The target was an Abi family protein from Prevotellaceae.

Target sequence: MNHFKETYTNQYPPSWMLTEILPFGVITNVYSNIKNKKIKKCIAQSFGLQVAPFESWLTIITVTRNSCCHHARVWNRVFSIRATMPIRMSRPWITLPTDPLKVYFDMCIIKYFLDIISPNNDMLDKMNRLFATFPEVDKAALGFPSGWENEPLWQ

Starting nanobody, numbered sequentially along the chain: QVQLQESGGGLEQAGDSLRLSCAASGLTDSNGPMGWFRQAPGKEREFVAYIGGSGGTTYYTNSVKGRFTISRDNAKNTVYLQMNSLKPEDTAVYYCARSEGGFFSARADYLDYWGQGTQVTVSS

Backbone model:
């Protein structure tokens, strides 16, 4: 009961998302310090990405984790870190046009990685519950395109 | 080398219709996602409309939703923007664009290939 209540009292996106992405801070630091380029390439390929996009996306996840200090700021924030975009995608992703500097894109990156490391994750369910709890949140302002729920990444 | 060529711009009155064309050549994936951006005087390029690859999914910025329709003819490697119920606020240079890969962004600085643009002017 207490853990359940604590989870729901921290149902703002940053806090429960931080629990799901806590290991990525360590992974990002280790990956950036790998000197062997063949090893770096092999790791990125296991996530279906080239090295540059993979390292870029790890960094974005880490900054998102480190920048979360209050729930409202994550929802209204425009990140200054420019994502490196892959040339091709080998796994389910998004097809609708998005603004890579808005929160939605960061959530897409997190979902992409979670689908690989935790294939039965409940990120979509948690996001939907938060939007139901806070109906005043303007998803379009956060970068959510109309029809995002039907994207291959989110099914 | 990828080349995109817009055509069909012109001077119209408010309430009129206009159809823009974007002919593409040199594409590795001729059926990849394509989109339209516009740039009004003194403003940044802004996203207008998008059409996805083989599935043909479309998406529009809010200010043109319901008035503009994007379509494509894959046999001609051409994407169209049908602009109905034109307003003076639609006055801009219209550009078609795409990325090198199968990814498309609503931010202009993420797109690799651009046409030279076609002027659309709407008078009241």

All structures and substitution effects described here came from computational prediction, and none was measured.

## Design 1: T57K and G102P

In the starting binder, Thr57 in CDR2 grazed target Leu96, and Gly102 in CDR3 lay only loosely against target Ile87. Replacing both greatly improved predicted binding, and the design became the baseline. Lys57 found no consistent partner in this model, whereas Pro102 rested against target Ile87 and Met89, and binder Glu100 also reached Ile87. Proline probably contributed by covering these hydrophobic residues and stiffening the loop, although it was not tested alone.

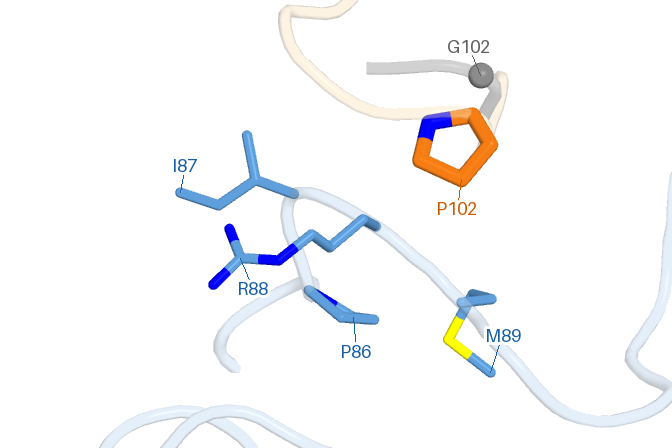
G102P beside target Pro86, Ile87, Arg88 and Met89, with the old side chain in gray, the new one in orange and the target in blue. Each close-up shows one of several predicted models, with close polar atoms joined by dashes; the description keeps to bonds found in a majority of the models.

## Design 2: Y50F and A106T

Binder Tyr50 in CDR2 contacted target Pro97 and hydrogen-bonded to the Thr95 backbone. Ala106 in CDR3 lay against target Pro97 and Thr98, pairing with the latter backbone to backbone. Computed binding went up, and both substitutions were carried forward. Phe50 gave up the hydrogen bond but stayed on Pro97. Thr106 added hydrogen bonds to the backbone of target Thr98 and Asp99, while binder Phe104 gained a backbone bond to Thr98. Closer pairing with this loop may explain the gain.

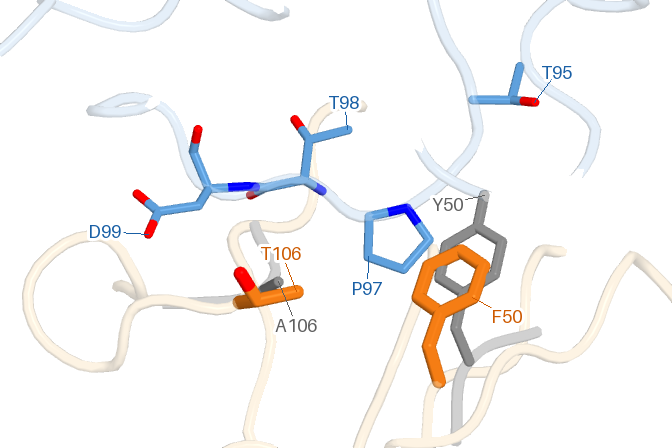
A106T and Y50F with target Thr95, Pro97, Thr98 and Asp99.

## Design 3: F50Q and R107F

Binder Phe50 covered target Pro97, and Arg107 in CDR3 ran alongside target Asp99, Pro100 and Leu101. The predicted effect was strongly negative, so the baseline was kept. The complex could not be modelled reliably. Losing an aromatic face on the proline, or placing a hydrophobic ring near the aspartate, could have been responsible.

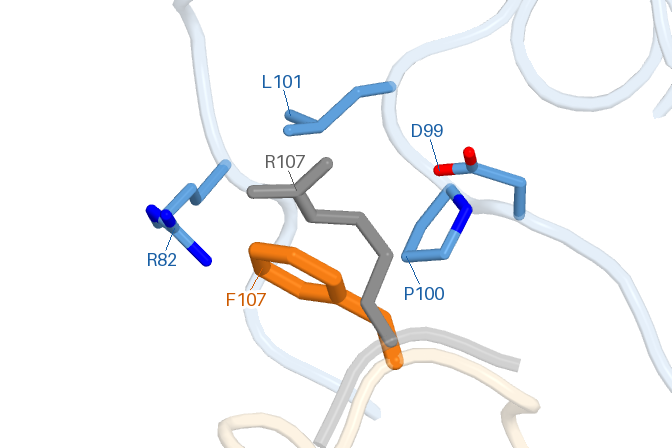
R107F with target Arg82, Asp99, Pro100 and Leu101.

## Design 4: F104A and T106M

Binder Phe104 and Thr106, both in CDR3, touched target Pro97 and paired with the Thr98 backbone. Predicted binding fell sharply, and the design was dropped. Ala104 still reached Pro97 but lost its backbone bond. Met106 kept the backbone pairing without threonine's additional hydrogen bonds, and neighboring binder Phe103 and Ser105 also lost contacts. Removing a ring and lengthening a compact side chain may together have unsettled the loop.

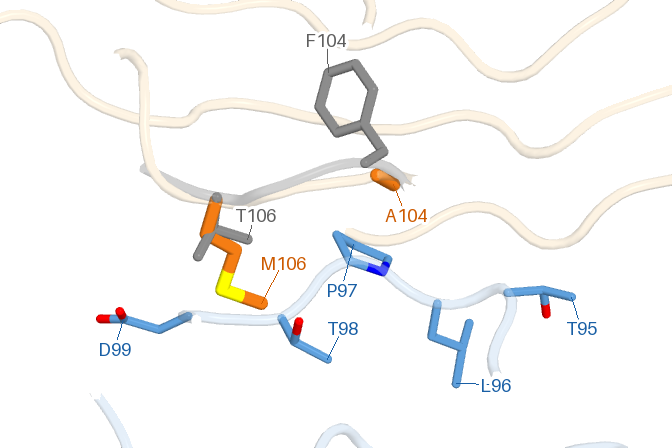
T106M and F104A along target residues Thr95 to Asp99.

## Design 5: D109E

Binder Asp109 in CDR3 held target Arg82 through a salt bridge and a backbone hydrogen bond. Lengthening it left predicted binding essentially unchanged, and Asp109 was retained. Glu109 kept only the backbone bond, while binder Arg107 formed a salt bridge with target Asp99. Either the original charge pair mattered little or the new one compensated.

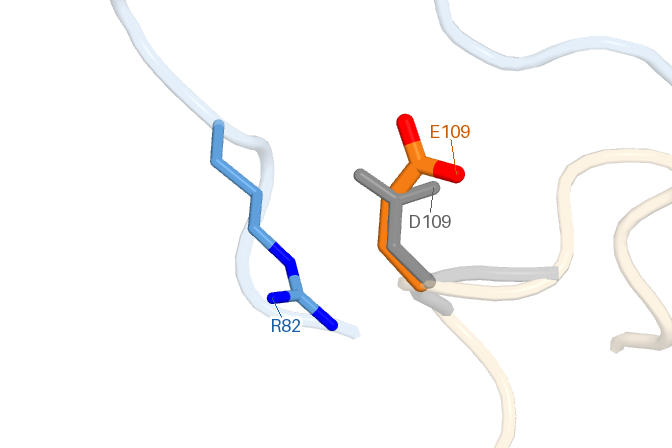
D109E next to target Arg82.

## Design 6: F50L and Y59L

Both CDR2 rings lay on target Pro97, and binder Tyr59 also contacted target Pro145 and Ser146, hydrogen-bonding to the latter's backbone. The double substitution was predicted to be severely damaging and was rejected. No trustworthy binding arrangement emerged. Leucine preserves hydrophobicity but lacks a flat ring, suggesting that the target prolines favored an aromatic partner at one or both positions.

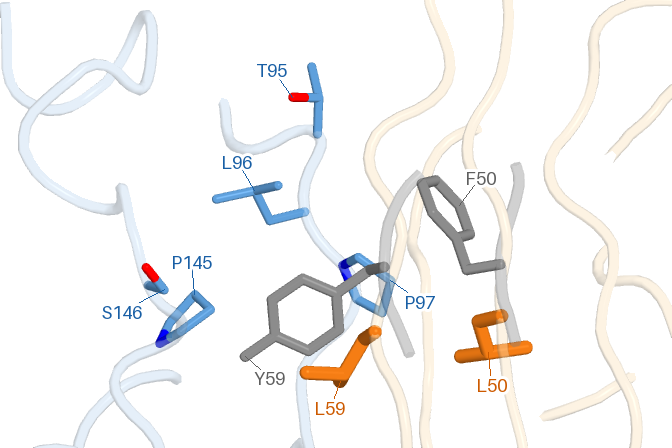
Y59L and F50L with target Thr95, Leu96, Pro97, Pro145 and Ser146.

## Design 7: K57T and T106A

These substitutions restored the starting residues. In the baseline model, binder Lys57 now hydrogen-bonded to target Thr95, touched Leu96 and formed a salt bridge with Glu151, while binder Thr106 bonded to the backbone of target Thr98 and Asp99. Computed binding stayed about level, and the baseline stood. Thr57 merely brushed Leu96, and Ala106 kept its packing and backbone pairing with Thr98. The lost polar contacts appeared dispensable, which pointed indirectly to Pro102 and Phe50 as sources of the earlier gains.

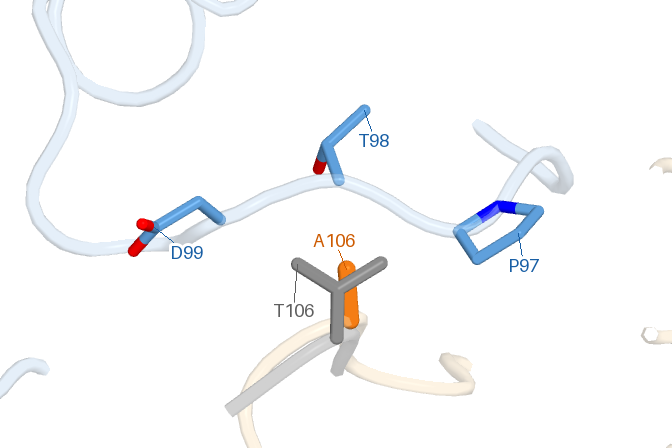
T106A with target Pro97, Thr98 and Asp99.

## Design 8: Y110D

Binder Tyr110 in CDR3 nestled against target Arg82, Met85 and Pro100. Predicted binding was reduced, so tyrosine stayed. Asp110 formed a salt bridge with Arg82 but gave up the ring's packing. An exposed charge pair was probably a poor exchange for covering this largely nonpolar surface.

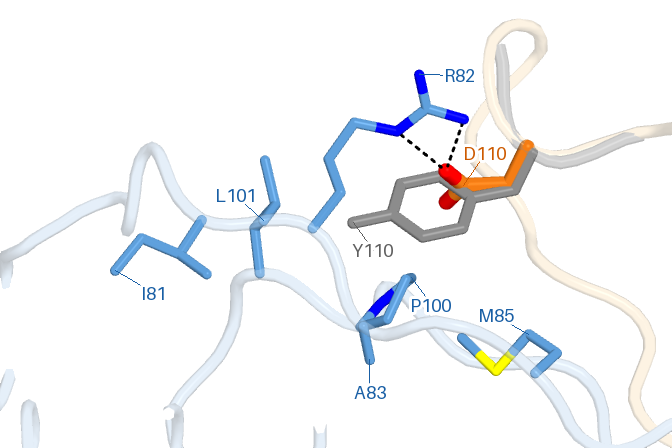
Y110D among target Ile81, Arg82, Ala83, Met85, Pro100 and Leu101.

## Design 9: D109M and Y110F

Binder Asp109 paired with the charge of target Arg82, and Tyr110 covered target Arg82, Met85 and Pro100. The substitutions were predicted to be tolerated, with no gain over the baseline, which was kept. Met109 lay along Arg82 and preserved the backbone bond, while Phe110 held the ring contacts and added target Leu101. Neither the acid nor the tyrosine hydroxyl seemed essential.

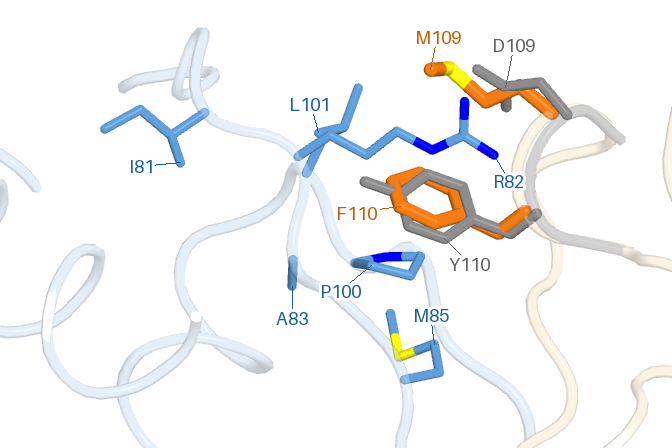
Y110F and D109M among target Ile81, Arg82, Ala83, Met85, Pro100 and Leu101.

## Design 10: F50L and Y59E

Binder Phe50 and Tyr59 shared target Pro97, with Tyr59 extending to Pro145 and Ser146. Computed binding went down steeply, and neither substitution was adopted. The binder's placement was too uncertain to assign contacts. Loss of the rings was again a plausible cause, but because design 6 also contained F50L, that substitution alone could account for both results.

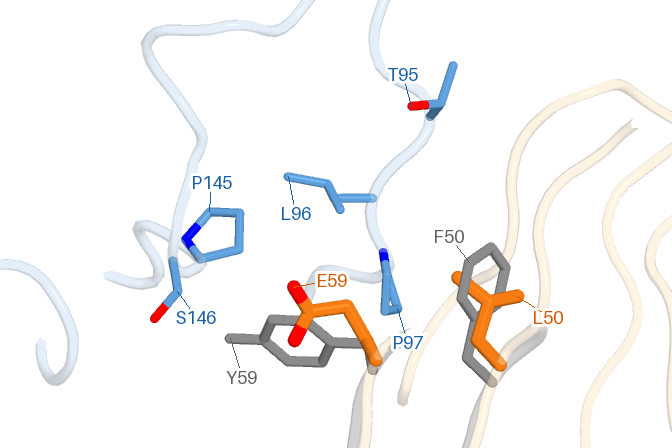
Y59E and F50L with target Thr95, Leu96, Pro97, Pro145 and Ser146.

## Design 11: F50Y and P102S

Binder Phe50 sat on target Pro97, and Pro102 on target Ile87 and Met89. This pair was expected to hurt binding and was set aside. Tyr50 regained its hydrogen bond to the target Thr95 backbone. Ser102 traded hydrophobic packing for a backbone bond to Ile87, and binder Glu100 and Phe103 lost contacts. The added hydrogen bonds apparently did not make up for the packing, although the restored tyrosine may have shared the cost.

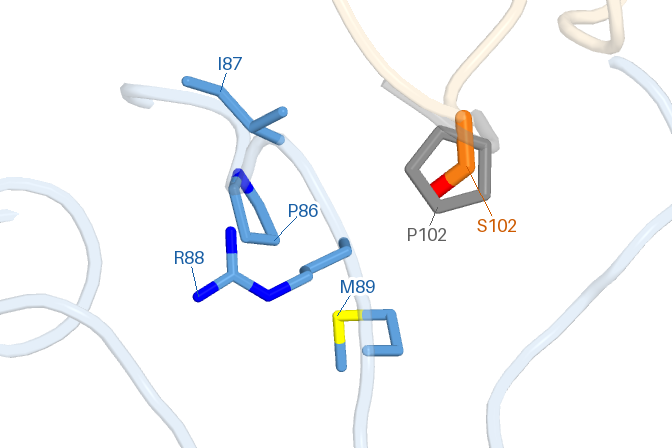
P102S beside target Pro86, Ile87, Arg88 and Met89.

## Design 12: F103I

Binder Phe103 in CDR3 contacted target Met85, Ile94, Thr98, Pro100 and Phe105. Isoleucine was predicted to be advantageous, and this design became the baseline. Ile103 kept Met85 but otherwise shifted to target Trp57, Pro86, Met89 and Trp93. The smaller, branched side chain probably fitted this hydrophobic pocket better, enough to outweigh the hydrogen bonds lost from binder Tyr59 to target Ser146 and from binder Thr106 to target Asp99.

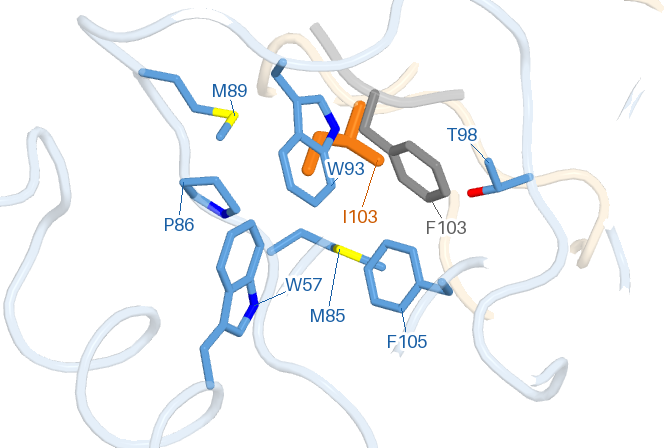
F103I with target Trp57, Met85, Pro86, Met89, Trp93, Thr98 and Phe105.

## Design 13: S105V

Binder Ser105 in CDR3 touched target Pro100. Valine had no appreciable effect on predicted binding and was not carried forward. It made the same contact, although binder Phe104 lost its backbone bond to target Thr98. The position seemed to accept a small side chain whether polar or nonpolar.

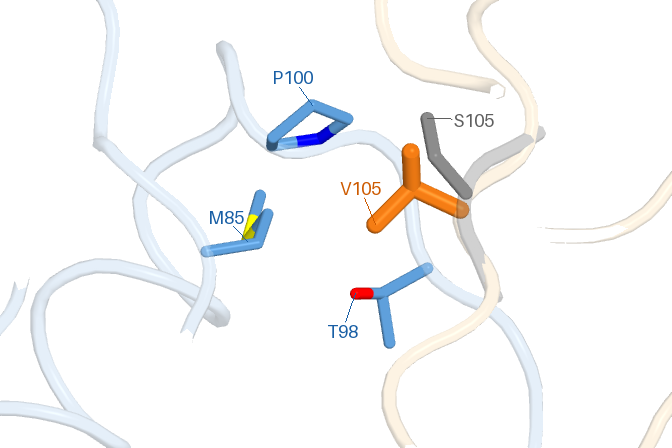
S105V with target Met85, Thr98 and Pro100.

## Design 14: R107N and Y110F

Binder Arg107 lay along target Asp99, Pro100 and Leu101, and Tyr110 against target Arg82, Met85 and Pro100. The predicted effect was neutral, leaving the baseline in place. Asn107 hydrogen-bonded to Asp99, and Phe110 again reached Leu101, perhaps replacing some of the arginine's packing. Hydrogen bonds were both gained and lost elsewhere in CDR3. A positive charge at binder position 107 appeared unnecessary.

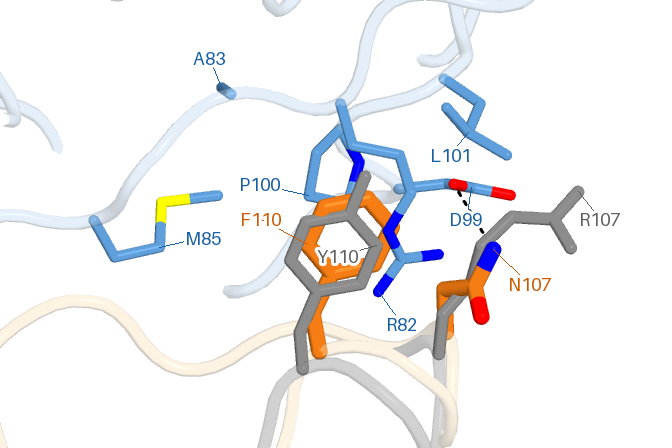
Y110F and R107N with target Arg82, Ala83, Met85, Asp99, Pro100 and Leu101.

## Design 15: P102G and I103F

Binder Pro102 covered target Ile87 and Met89, while Ile103 occupied the pocket lined by target Trp57 and Trp93. Restoring the starting residues lowered computed binding, and the reversal was discarded. Gly102 made only a backbone bond to Ile87, and Phe103 left the tryptophans for target Pro100 and Phe105 while keeping Met85. The result agreed with the preference for isoleucine in design 12, but did not reveal how much the proline contributed.

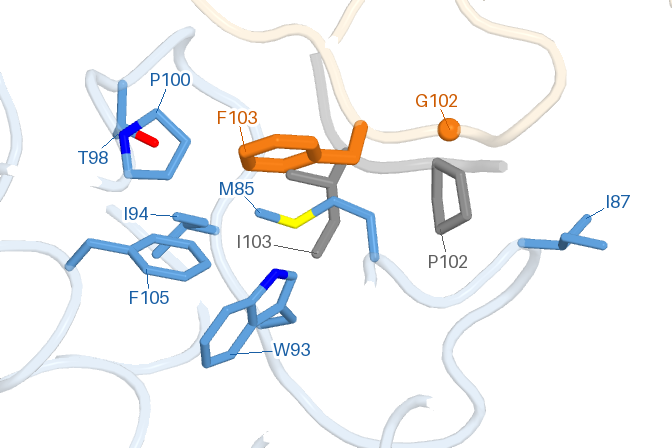
I103F and P102G with target Met85, Ile87, Trp93, Ile94, Thr98, Pro100 and Phe105.

## Design 16: S105F and T106Q

Binder Ser105 rested on target Pro100, and Thr106 fitted against target Pro97 and Thr98. Enlarging both was predicted to be highly damaging, and the baseline was retained. The new ring reached target Met85 and Phe105, and Gln106 hydrogen-bonded to the target Pro97 backbone. However, binder Ile103 lost target Trp57, Tyr110 lost Met85, and Phe104 lost its bond to Thr98. The added bulk probably displaced neighbors from more useful contacts.

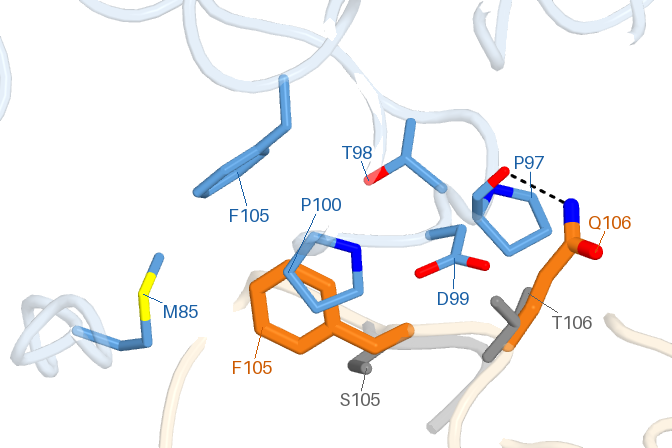
T106Q and S105F with target Met85, Pro97, Thr98, Asp99, Pro100 and Phe105.

## Final design and target preferences

Design 12 was the best overall. It carried Y50F, T57K, G102P, F103I and A106T, had a confidently modelled interface, and was predicted to bind far better than the starting nanobody.

Final sequence: QVQLQESGGGLEQAGDSLRLSCAASGLTDSNGPMGWFRQAPGKEREFVAFIGGSGGKTYYTNSVKGRFTISRDNAKNTVYLQMNSLKPEDTAVYYCARSEGPIFSTRADYLDYWGQGTQVTVSS

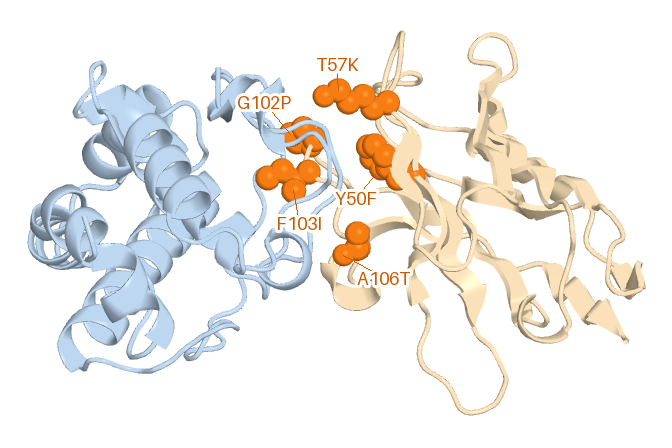
The whole final complex, with the target in pale blue, the binder in pale orange and side chains that differ from the start as orange spheres.

The predictions favored well-fitted hydrophobic contacts, mostly from CDR3. Single substitutions supported isoleucine over phenylalanine at binder position 103, in the pocket formed by target Trp57, Met85, Pro86, Met89 and Trp93, and a ring over aspartate at position 110, against target Arg82, Met85 and Pro100. Paired substitutions suggested proline at binder position 102, facing target Ile87 and Met89, and aromatic residues at positions 50 and 59, over target Pro97. They also supported keeping binder Phe104 and compact residues at positions 105 and 106, where CDR3 paired with the target Thr98 backbone.

Charge at binder positions 57, 107 and 109 appeared optional. The changes to avoid, according to the predictions, were removing the CDR2 rings, crowding positions 105 and 106, and exchanging hydrophobic packing for a salt bridge or hydrogen bond.